# Substitutions in a minibinder against a putative pre-16S rRNA nuclease

The target was a putative pre-16S rRNA nuclease from the Terrabacteria group.

Target sequence: MIYLGLDLGSKTLGISISDRTSTIATSLDVIRYKDYDDLLESLSKIVIERKVDSFVLGNPINLDGSLSKRSEETFKFKKLLEEKFSKDVYMQDERLSTVEAERILISNDTKRKNRKKVIDKVAATIILQGYLDRSNNEK

Starting binder sequence: SLDAVARMFLRGFFAAAREHERQGREPDERRMTRIMFEKMFLAWDAEERGDDAEVERYFQEFLRAIQ

In silico complex, binder last:
Amino acid sequence: MIYLGLDLGSKTLGISISDRTSTIATSLDVIRYKDYDDLLESLSKIVIERKVDSFVLGNPINLDGSLSKRSEETFKFKKLLEEKFSKDVYMQDERLSTVEAERILISNDTKRKNRKKVIDKVAATIILQGYLDRSNNEK
Amino acid sequence: SLDAVARMFLRGFFAAAREHERQGREPDERRMTRIMFEKMFLAWDAEERGDDAEVERYFQEFLRAIQ
């Protein structure tokens, strides 16, 4: 089963992908977007090309553990993915909120902004690998 | 490359998280992620200078800090 791991940022989507055995997550790409319609269209190309079976979407919680505005937006995106692709979307908590905070700090540092693509892919890989490890340990 | 350094740090991150769980410890992902990015940025600076020894040093500092 091939999973696509997703890290939804405010202007970018970090993307990771699993192998066919659902064991190892690797960084795939980053999509810059202005609206969800363009984002879903770009995702559609990846889903078809890579034969993606399911999604793992990071759920960013505030540092104090409360639901964030970003968590609410992430749940809206989950619904859009389910409607567009008719595929399961699994939520993976908490690893994303810490990476999200670091990403915001870094995006304001002109010395380091050229590293943003790799950071976004790292975030998506952390999300997907965490899900895969938990799923495999429950067997 | 920047991607290669990131892959190395990610492997270390996941290995530590799995070891914590094997030991019955809940991995502190927030702290581990913060340390990872701090050391990874320094390692990326070293990588851009071609200083492989310094890349390795920052990676080992990272592993030590999250073990």

All structures and outcomes here are computational predictions, with no experiment to back them up.

## Round 1: W44F

After W44F, predicted affinity for the target was higher. On the binder's second helix, W44 had rested against target residues R115, V118 and I119. Phenylalanine kept R115 and V118 but gave up I119, so the smaller ring may simply have fitted more comfortably. This variant became the reference, the design on which the next substitution was made and judged.

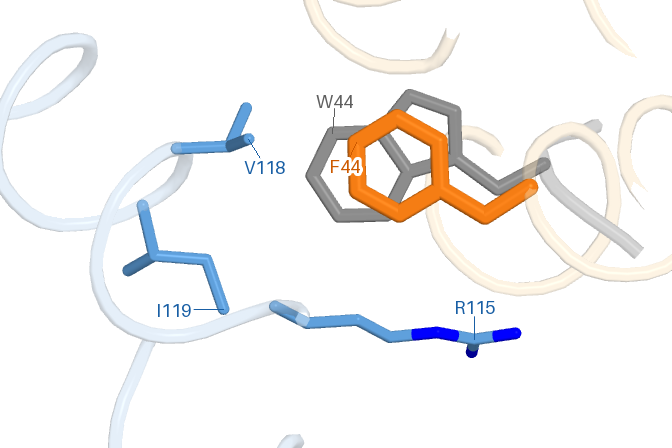
W44F beside target R115, V118 and I119, with the old side chain in gray, the new one in orange and target residues in blue. The close-ups each come from a single predicted structure, whose polar contacts are dashed; the text goes by what most predictions agree on, which may be fewer bonds.

## Round 2: R18N

The R18N variant was predicted to bind much worse, with no reliable placement on the target, and was dropped. R18, on the binder's first helix, had formed a salt bridge with target D133 in the starting design but had no lasting contact in the reference. Contacts therefore did not explain the loss. Asparagine's poor helix propensity or the missing positive charge may have contributed.

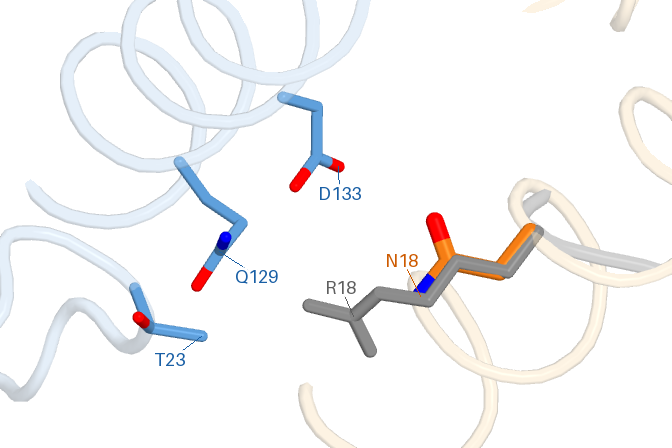
R18N laid onto the earlier design's pose, near target T23, Q129 and D133.

## Round 3: D45E

In the modelled complex, D45E was a strongly affinity-reducing change and was discarded. Binder D45 had formed a salt bridge with target R115, whereas glutamate found no stable partner and the binder sat differently on the target. The charge was unchanged, which suggested that side-chain length or shape mattered here.

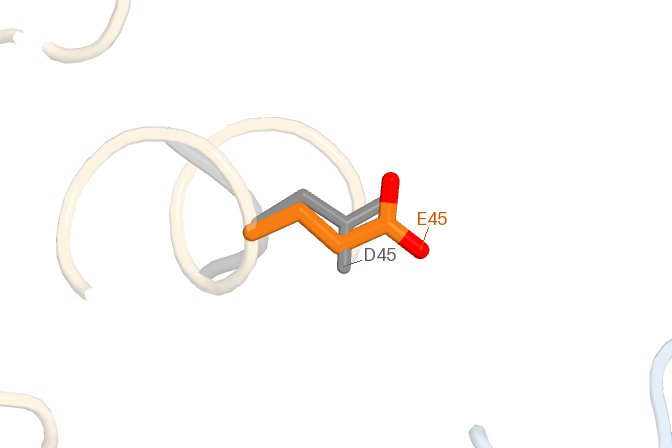
D45E with the old binder laid onto the new pose, and no target residue close enough to draw.

## Round 4: F13L

F13L improved predicted binding and was carried forward. Neither side chain at this first-helix position touched the target consistently, but binder F37 gained a contact with target I126. The benefit may have been indirect, with the smaller leucine letting its neighbors settle against the target.

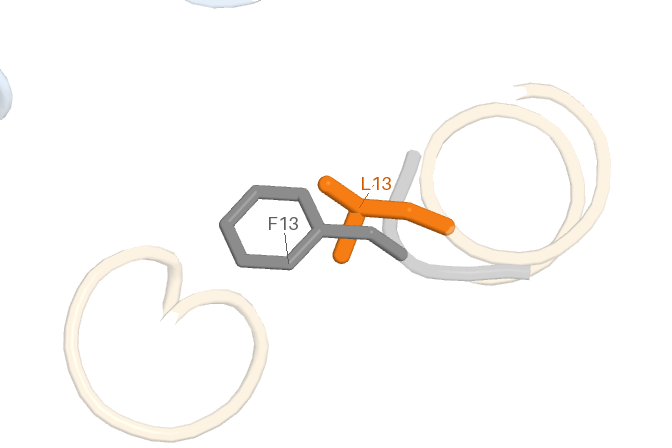
F13L, with no target residue close enough to draw.

## Round 5: E21R, T33I and F37Y

Relative to the reference, E21R, T33I and F37Y together made the predicted interaction stronger. Binder position 21 traded a hydrogen bond to target N137 for a salt bridge with D133. At position 33, threonine had only grazed target I126, while the more hydrophobic isoleucine packed against both L96 and I126.

Binder F37 had lain against target V99, E102, V122 and I126. Tyrosine kept V122, met E100, A101 and I104, and hydrogen-bonded to the backbone of S97. Each change was chemically plausible as a gain, but none was tested alone. All three entered the reference.

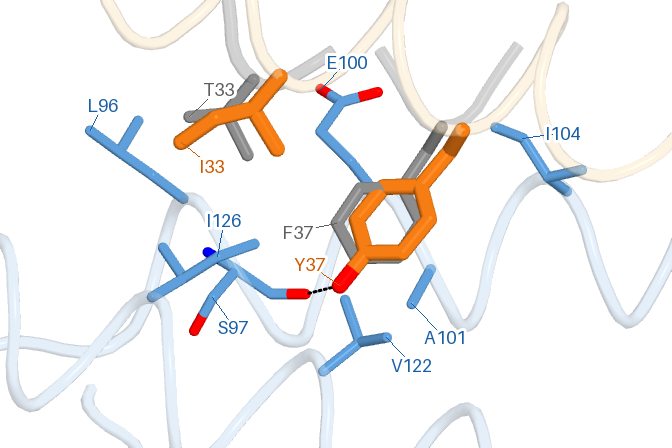
F37Y and T33I among target L96, S97, E100, A101, I104, V122 and I126.

## Round 6: E48D

The E48D substitution was about neutral for predicted affinity, so the reference kept E48. Both acids formed a salt bridge with target R115. Unlike position 45 a helical turn away, this binder position seemed to accept either side-chain length.

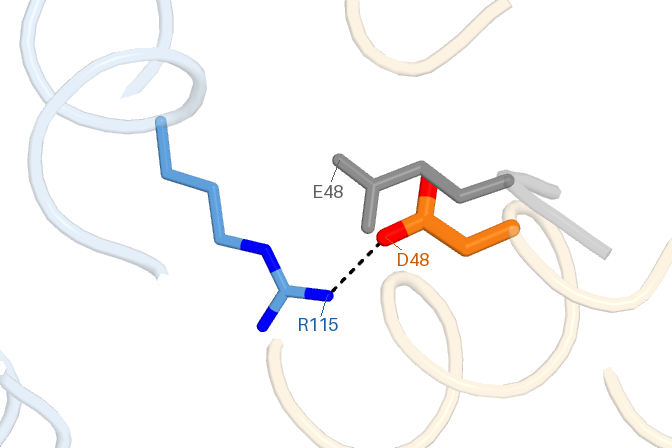
E48D beside target R115.

## Round 7: L10Y, I33H and F44Q

After L10Y, I33H and F44Q, predicted affinity was far lower, and the binding pose was uncertain. Binder L10 had packed against target V122, T125 and I126, I33 against L96 and I126, and F44 against R115 and V118. Adding bulk at the first site and polarity at all three probably disrupted this largely hydrophobic fit, though the blame could not be divided. The set was dropped.

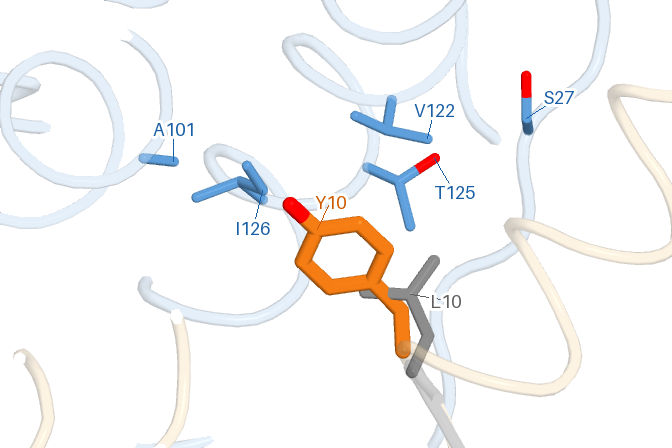
L10Y near target S27, A101, V122, T125 and I126.

## Round 8: D3F

The D3F variant was predicted to bind the target much worse and was not kept. Near the start of the first helix, binder D3 had formed a salt bridge with target K121. Phenylalanine lay against K117, V118 and K121, but this packing apparently could not replace the charge pairing. An acid beside lysines can also offset their charge, which an aromatic ring cannot.

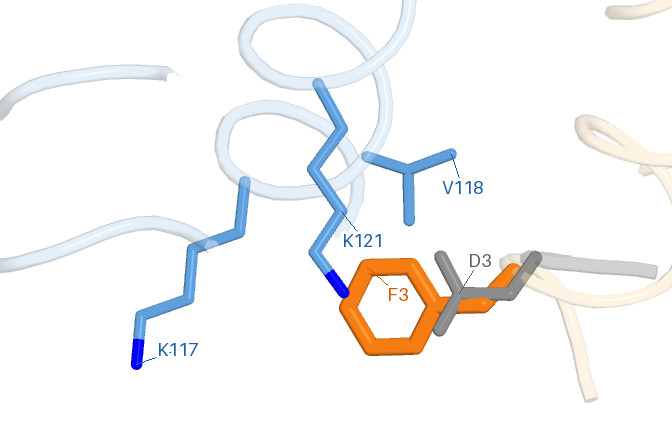
D3F against target K117, V118 and K121.

## Round 9: L10E, L13Q and M40E

For the modelled complex, L10E, L13Q and M40E sharply reduced affinity and left no dependable pose. Binder L10 and M40 had both contacted target V122, and L13 had brushed I126. Burying acids and an amide against such hydrocarbon side chains would strip away their water without offering polar partners, a likely reason for the loss. The reference stood.

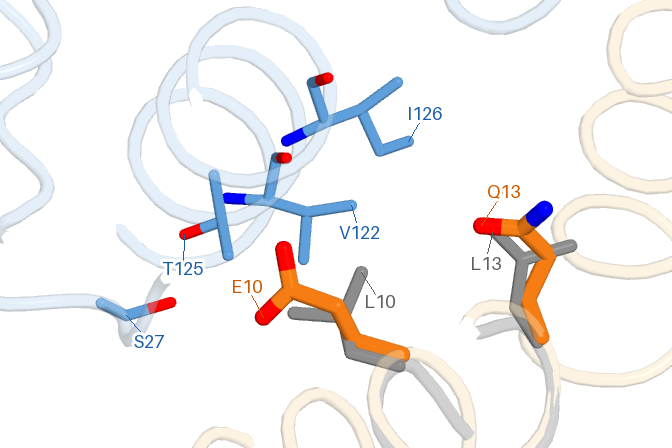
L10E and L13Q laid onto the earlier design's pose, near target S27, V122, T125 and I126.

## Round 10: L10A, Y37K and F41L

Together, L10A, Y37K and F41L greatly weakened predicted binding, and the variant could not be placed with confidence. Alanine was probably too short to cover target V122, T125 and I126 as leucine had. Lysine put a charge where the binder's tyrosine ring had packed, and L41 offered less surface than F41 had presented to target I104, L105 and I119. Any of these could have hurt, and none was retained.

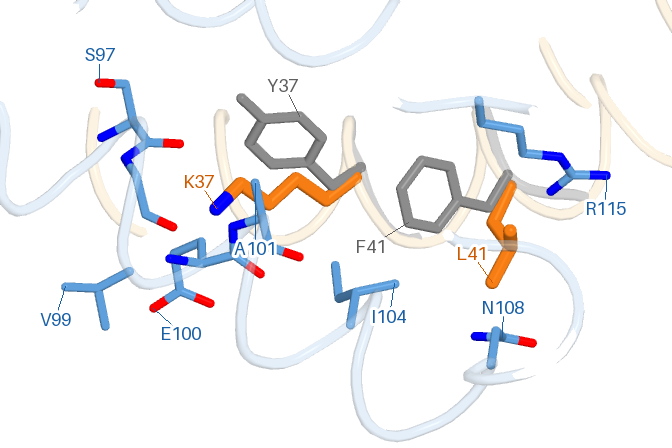
Y37K and F41L laid onto the earlier design's pose, near target S97, E100, A101, I104, N108 and R115.

## Round 11: F41M, F44W and E48D

Compared with the reference, F41M, F44W and E48D made the predicted interaction much weaker and were rejected. Binder position 41 left target I104, L105 and I119 for the more polar N108 and T110. W44 regained I119, and D48 kept the bridge to R115. Elsewhere, binder L2 picked up target S27 and K121, while D3 lost its K121 salt bridge.

E48D had been neutral alone, so suspicion fell on the other two substitutions, one of which undid round 1.

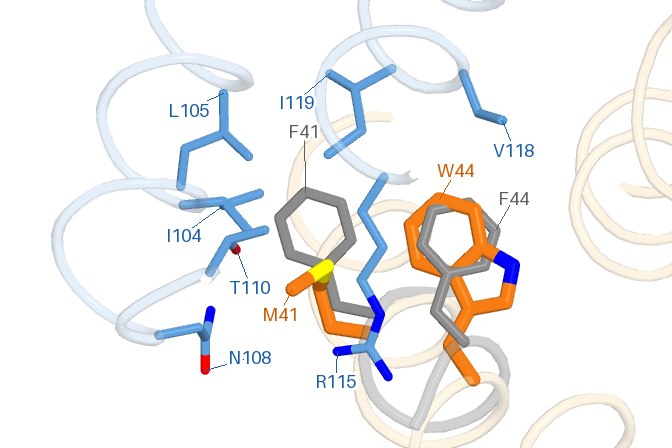
F41M and F44W near target I104, L105, N108, T110, R115, V118 and I119.

## Round 12: Y58H

The Y58H substitution left predicted affinity about the same and was not adopted. Neither residue at this third-helix position made a lasting target contact. Binder R34 and Y37 lost their packing against target E100, and D45 lost a salt bridge with K111, suggesting that those contacts were not individually decisive.

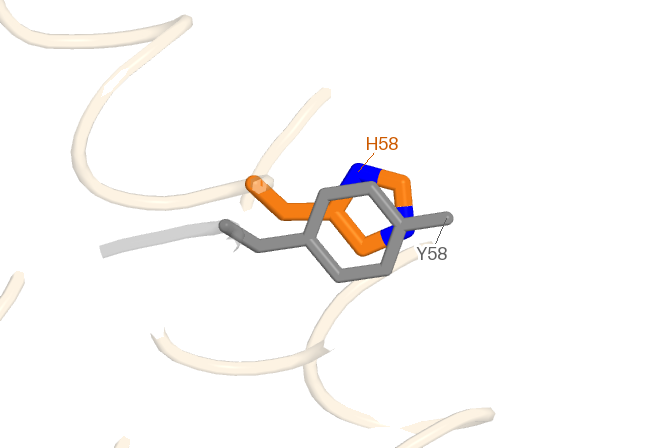
Y58H, with no target residue near enough to draw.

## Round 13: D3Q, M40F and F41L

After D3Q, M40F and F41L, predicted affinity fell steeply and no trustworthy pose emerged. Glutamine removed the charge that had paired with target K121. A rigid ring replaced the flexible methionine against target V122, and leucine shrank the side chain facing I104, L105 and I119. The lost charge echoed round 8, but the three effects could not be separated. The reference was unchanged.

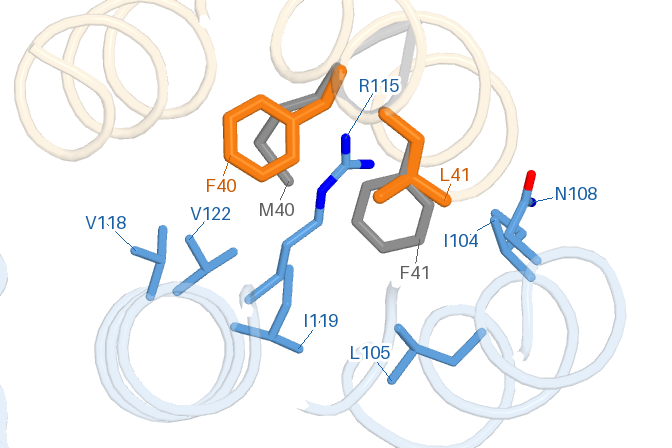
F41L and M40F laid onto the earlier design's pose, near target I104, L105, R115, V118, I119 and V122.

## Round 14: I33A, Y37K and E38D

The variant with I33A, Y37K and E38D was predicted to bind far worse and was set aside. Binder position 33 exchanged target L96 and I126 for A101, K37 touched only L105, and position 38 lost its faint contact with I104.

The pose shifted, pulling binder R30, R34 and F41 away from target L96, E100 and I104, respectively. Binder E29 reached target T98 and E48 paired with R112, but these gains apparently did not make up for the lost packing.

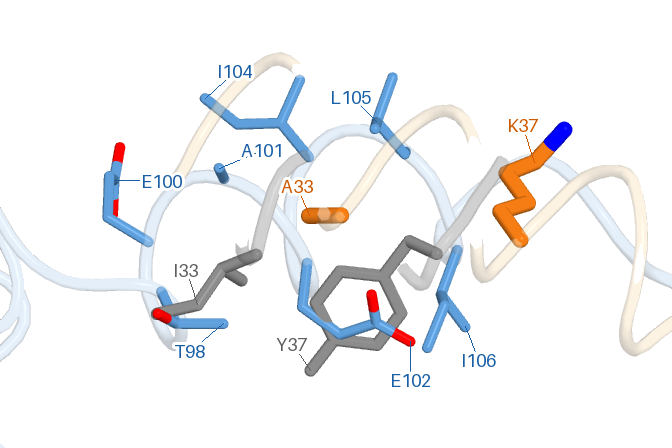
Y37K and I33A near target T98, E100, A101, I104 and L105.

## Round 15: A6Y, L10F and F14E

In the modelled complex, A6Y, L10F and F14E were strongly affinity-reducing as a set, with no convincing pose, and were dropped. Binder A6 had lightly touched target V118 and V122, so large rings there and at neighboring position 10 may have crowded the interface. F14E also put a charge where a ring had covered target T125, I126 and Q129.

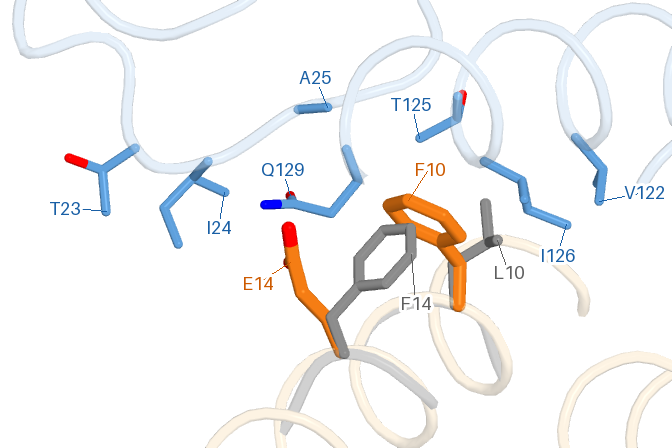
L10F and F14E laid onto the earlier design's pose, near target I24, A25, V122, T125, I126 and Q129.

## Round 16: V5I, R22A and E48D

V5I, R22A and E48D had essentially no combined effect on predicted binding and were not carried forward. Binder positions 5 and 22 had no lasting target contact before or after, and D48 again paired with target R115. As in round 12, binder Y37 lost target E100 and D45 lost K111 at no evident cost.

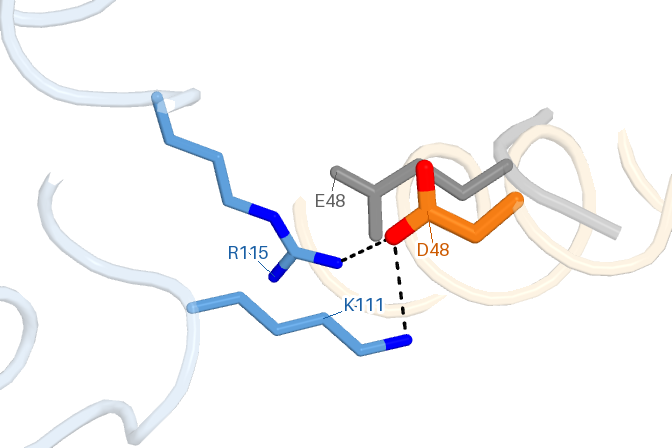
E48D near target K111 and R115.

## Round 17: V5I, R7D and F41W

Relative to the reference, V5I, R7D and F41W strengthened the predicted interaction, and all three were kept. Binder W41 retained phenylalanine's contacts with target I104, L105 and I119, extended to N108 and R115, and formed a hydrogen bond with R115 involving the backbone. Binder I33 also gained target E100.

Positions 5 and 7 made no steady target contact in either form. Tryptophan was the most visible change, but R7D also made the binder more negative, which might suit the basic part of this site. Neither was isolated here.

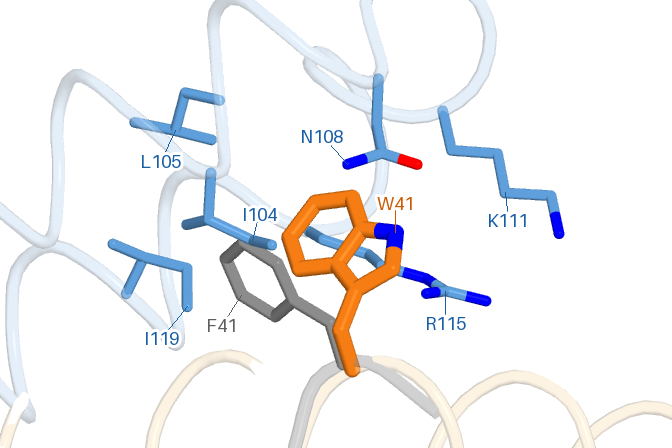
F41W among target I104, L105, N108, K111, R115 and I119.

## Round 18: W41Q

The W41Q substitution was roughly neutral for predicted affinity, and W41 stayed. Of tryptophan's packing partners, glutamine kept only target I104, though it also hydrogen-bonded to R115. Binder D45 swapped a salt bridge with target K111 for one with R112. A large ring was thus not essential in this background, perhaps because a polar contact with R115 could stand in for some packing.

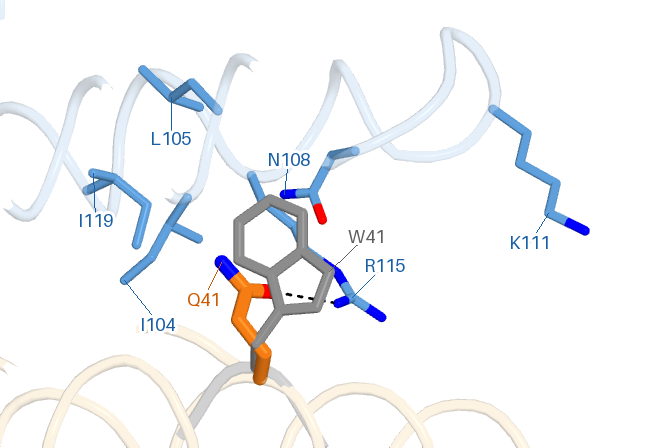
W41Q near target I104, L105, N108, K111, R115 and I119.

## Round 19: L2F

After L2F, predicted affinity was about the same, and the reference kept leucine. Binder L2 had skimmed target N114, R115 and V118, while phenylalanine packed more firmly against R115 and V118. Extra contact at this end of the helix brought no clear benefit.

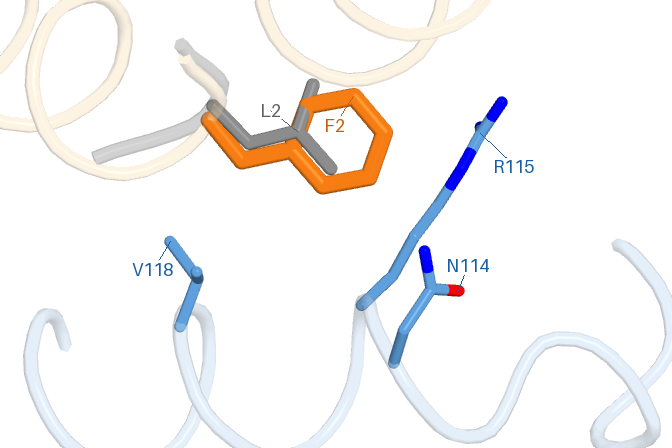
L2F beside target N114, R115 and V118.

## The final design and what the target favors

The best design came from round 17 and carried V5I, R7D, F13L, E21R, T33I, F37Y, F41W and W44F. It was predicted to bind far better than the start, with a confidently modelled interface.

Final binder sequence: SLDAIADMFLRGLFAAAREHRRQGREPDERRMIRIMYEKMWLAFDAEERGDDAEVERYFQEFLRAIQ

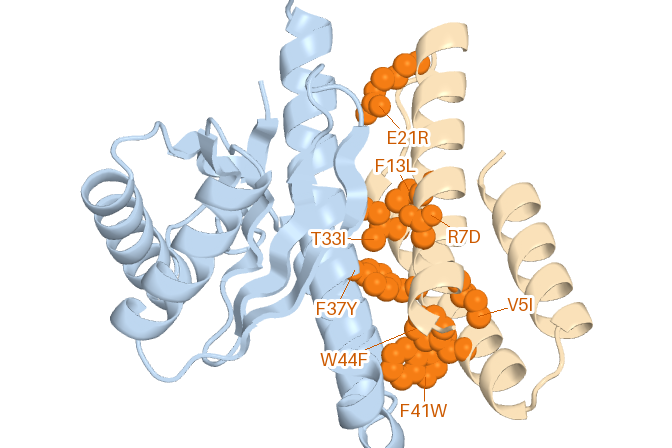
The whole final complex, with the target in pale blue, the binder in pale orange and side chains that differ from the start as orange spheres.

The predictions favored a hydrophobic center over target V122, T125 and I126, covered by binder L10, L13, F14, I33 and M40. Y37 extended it across target E100, A101 and I119, although its hydrogen bond to S97 was absent from the final model. Bigger was not always better, since leucine was preferred to phenylalanine at binder position 13 and phenylalanine to tryptophan at 44. Position 41 accepted tryptophan or glutamine, both of which hydrogen-bonded with target R115.

Around that center, the predictions favored complementary charges: binder D3 for target K121, D45 for K111 and R115, either acid at 48 for R115, and R21 for D133. Binder R30 also paired with target E100, though it and R34 lay close to the like-charged R103.

The clearest single substitutions to avoid were D3F, R18N and D45E. The predictions also disfavored every combination that replaced L10 or put charges into the hydrophobic center, although those rounds could not single out one culprit.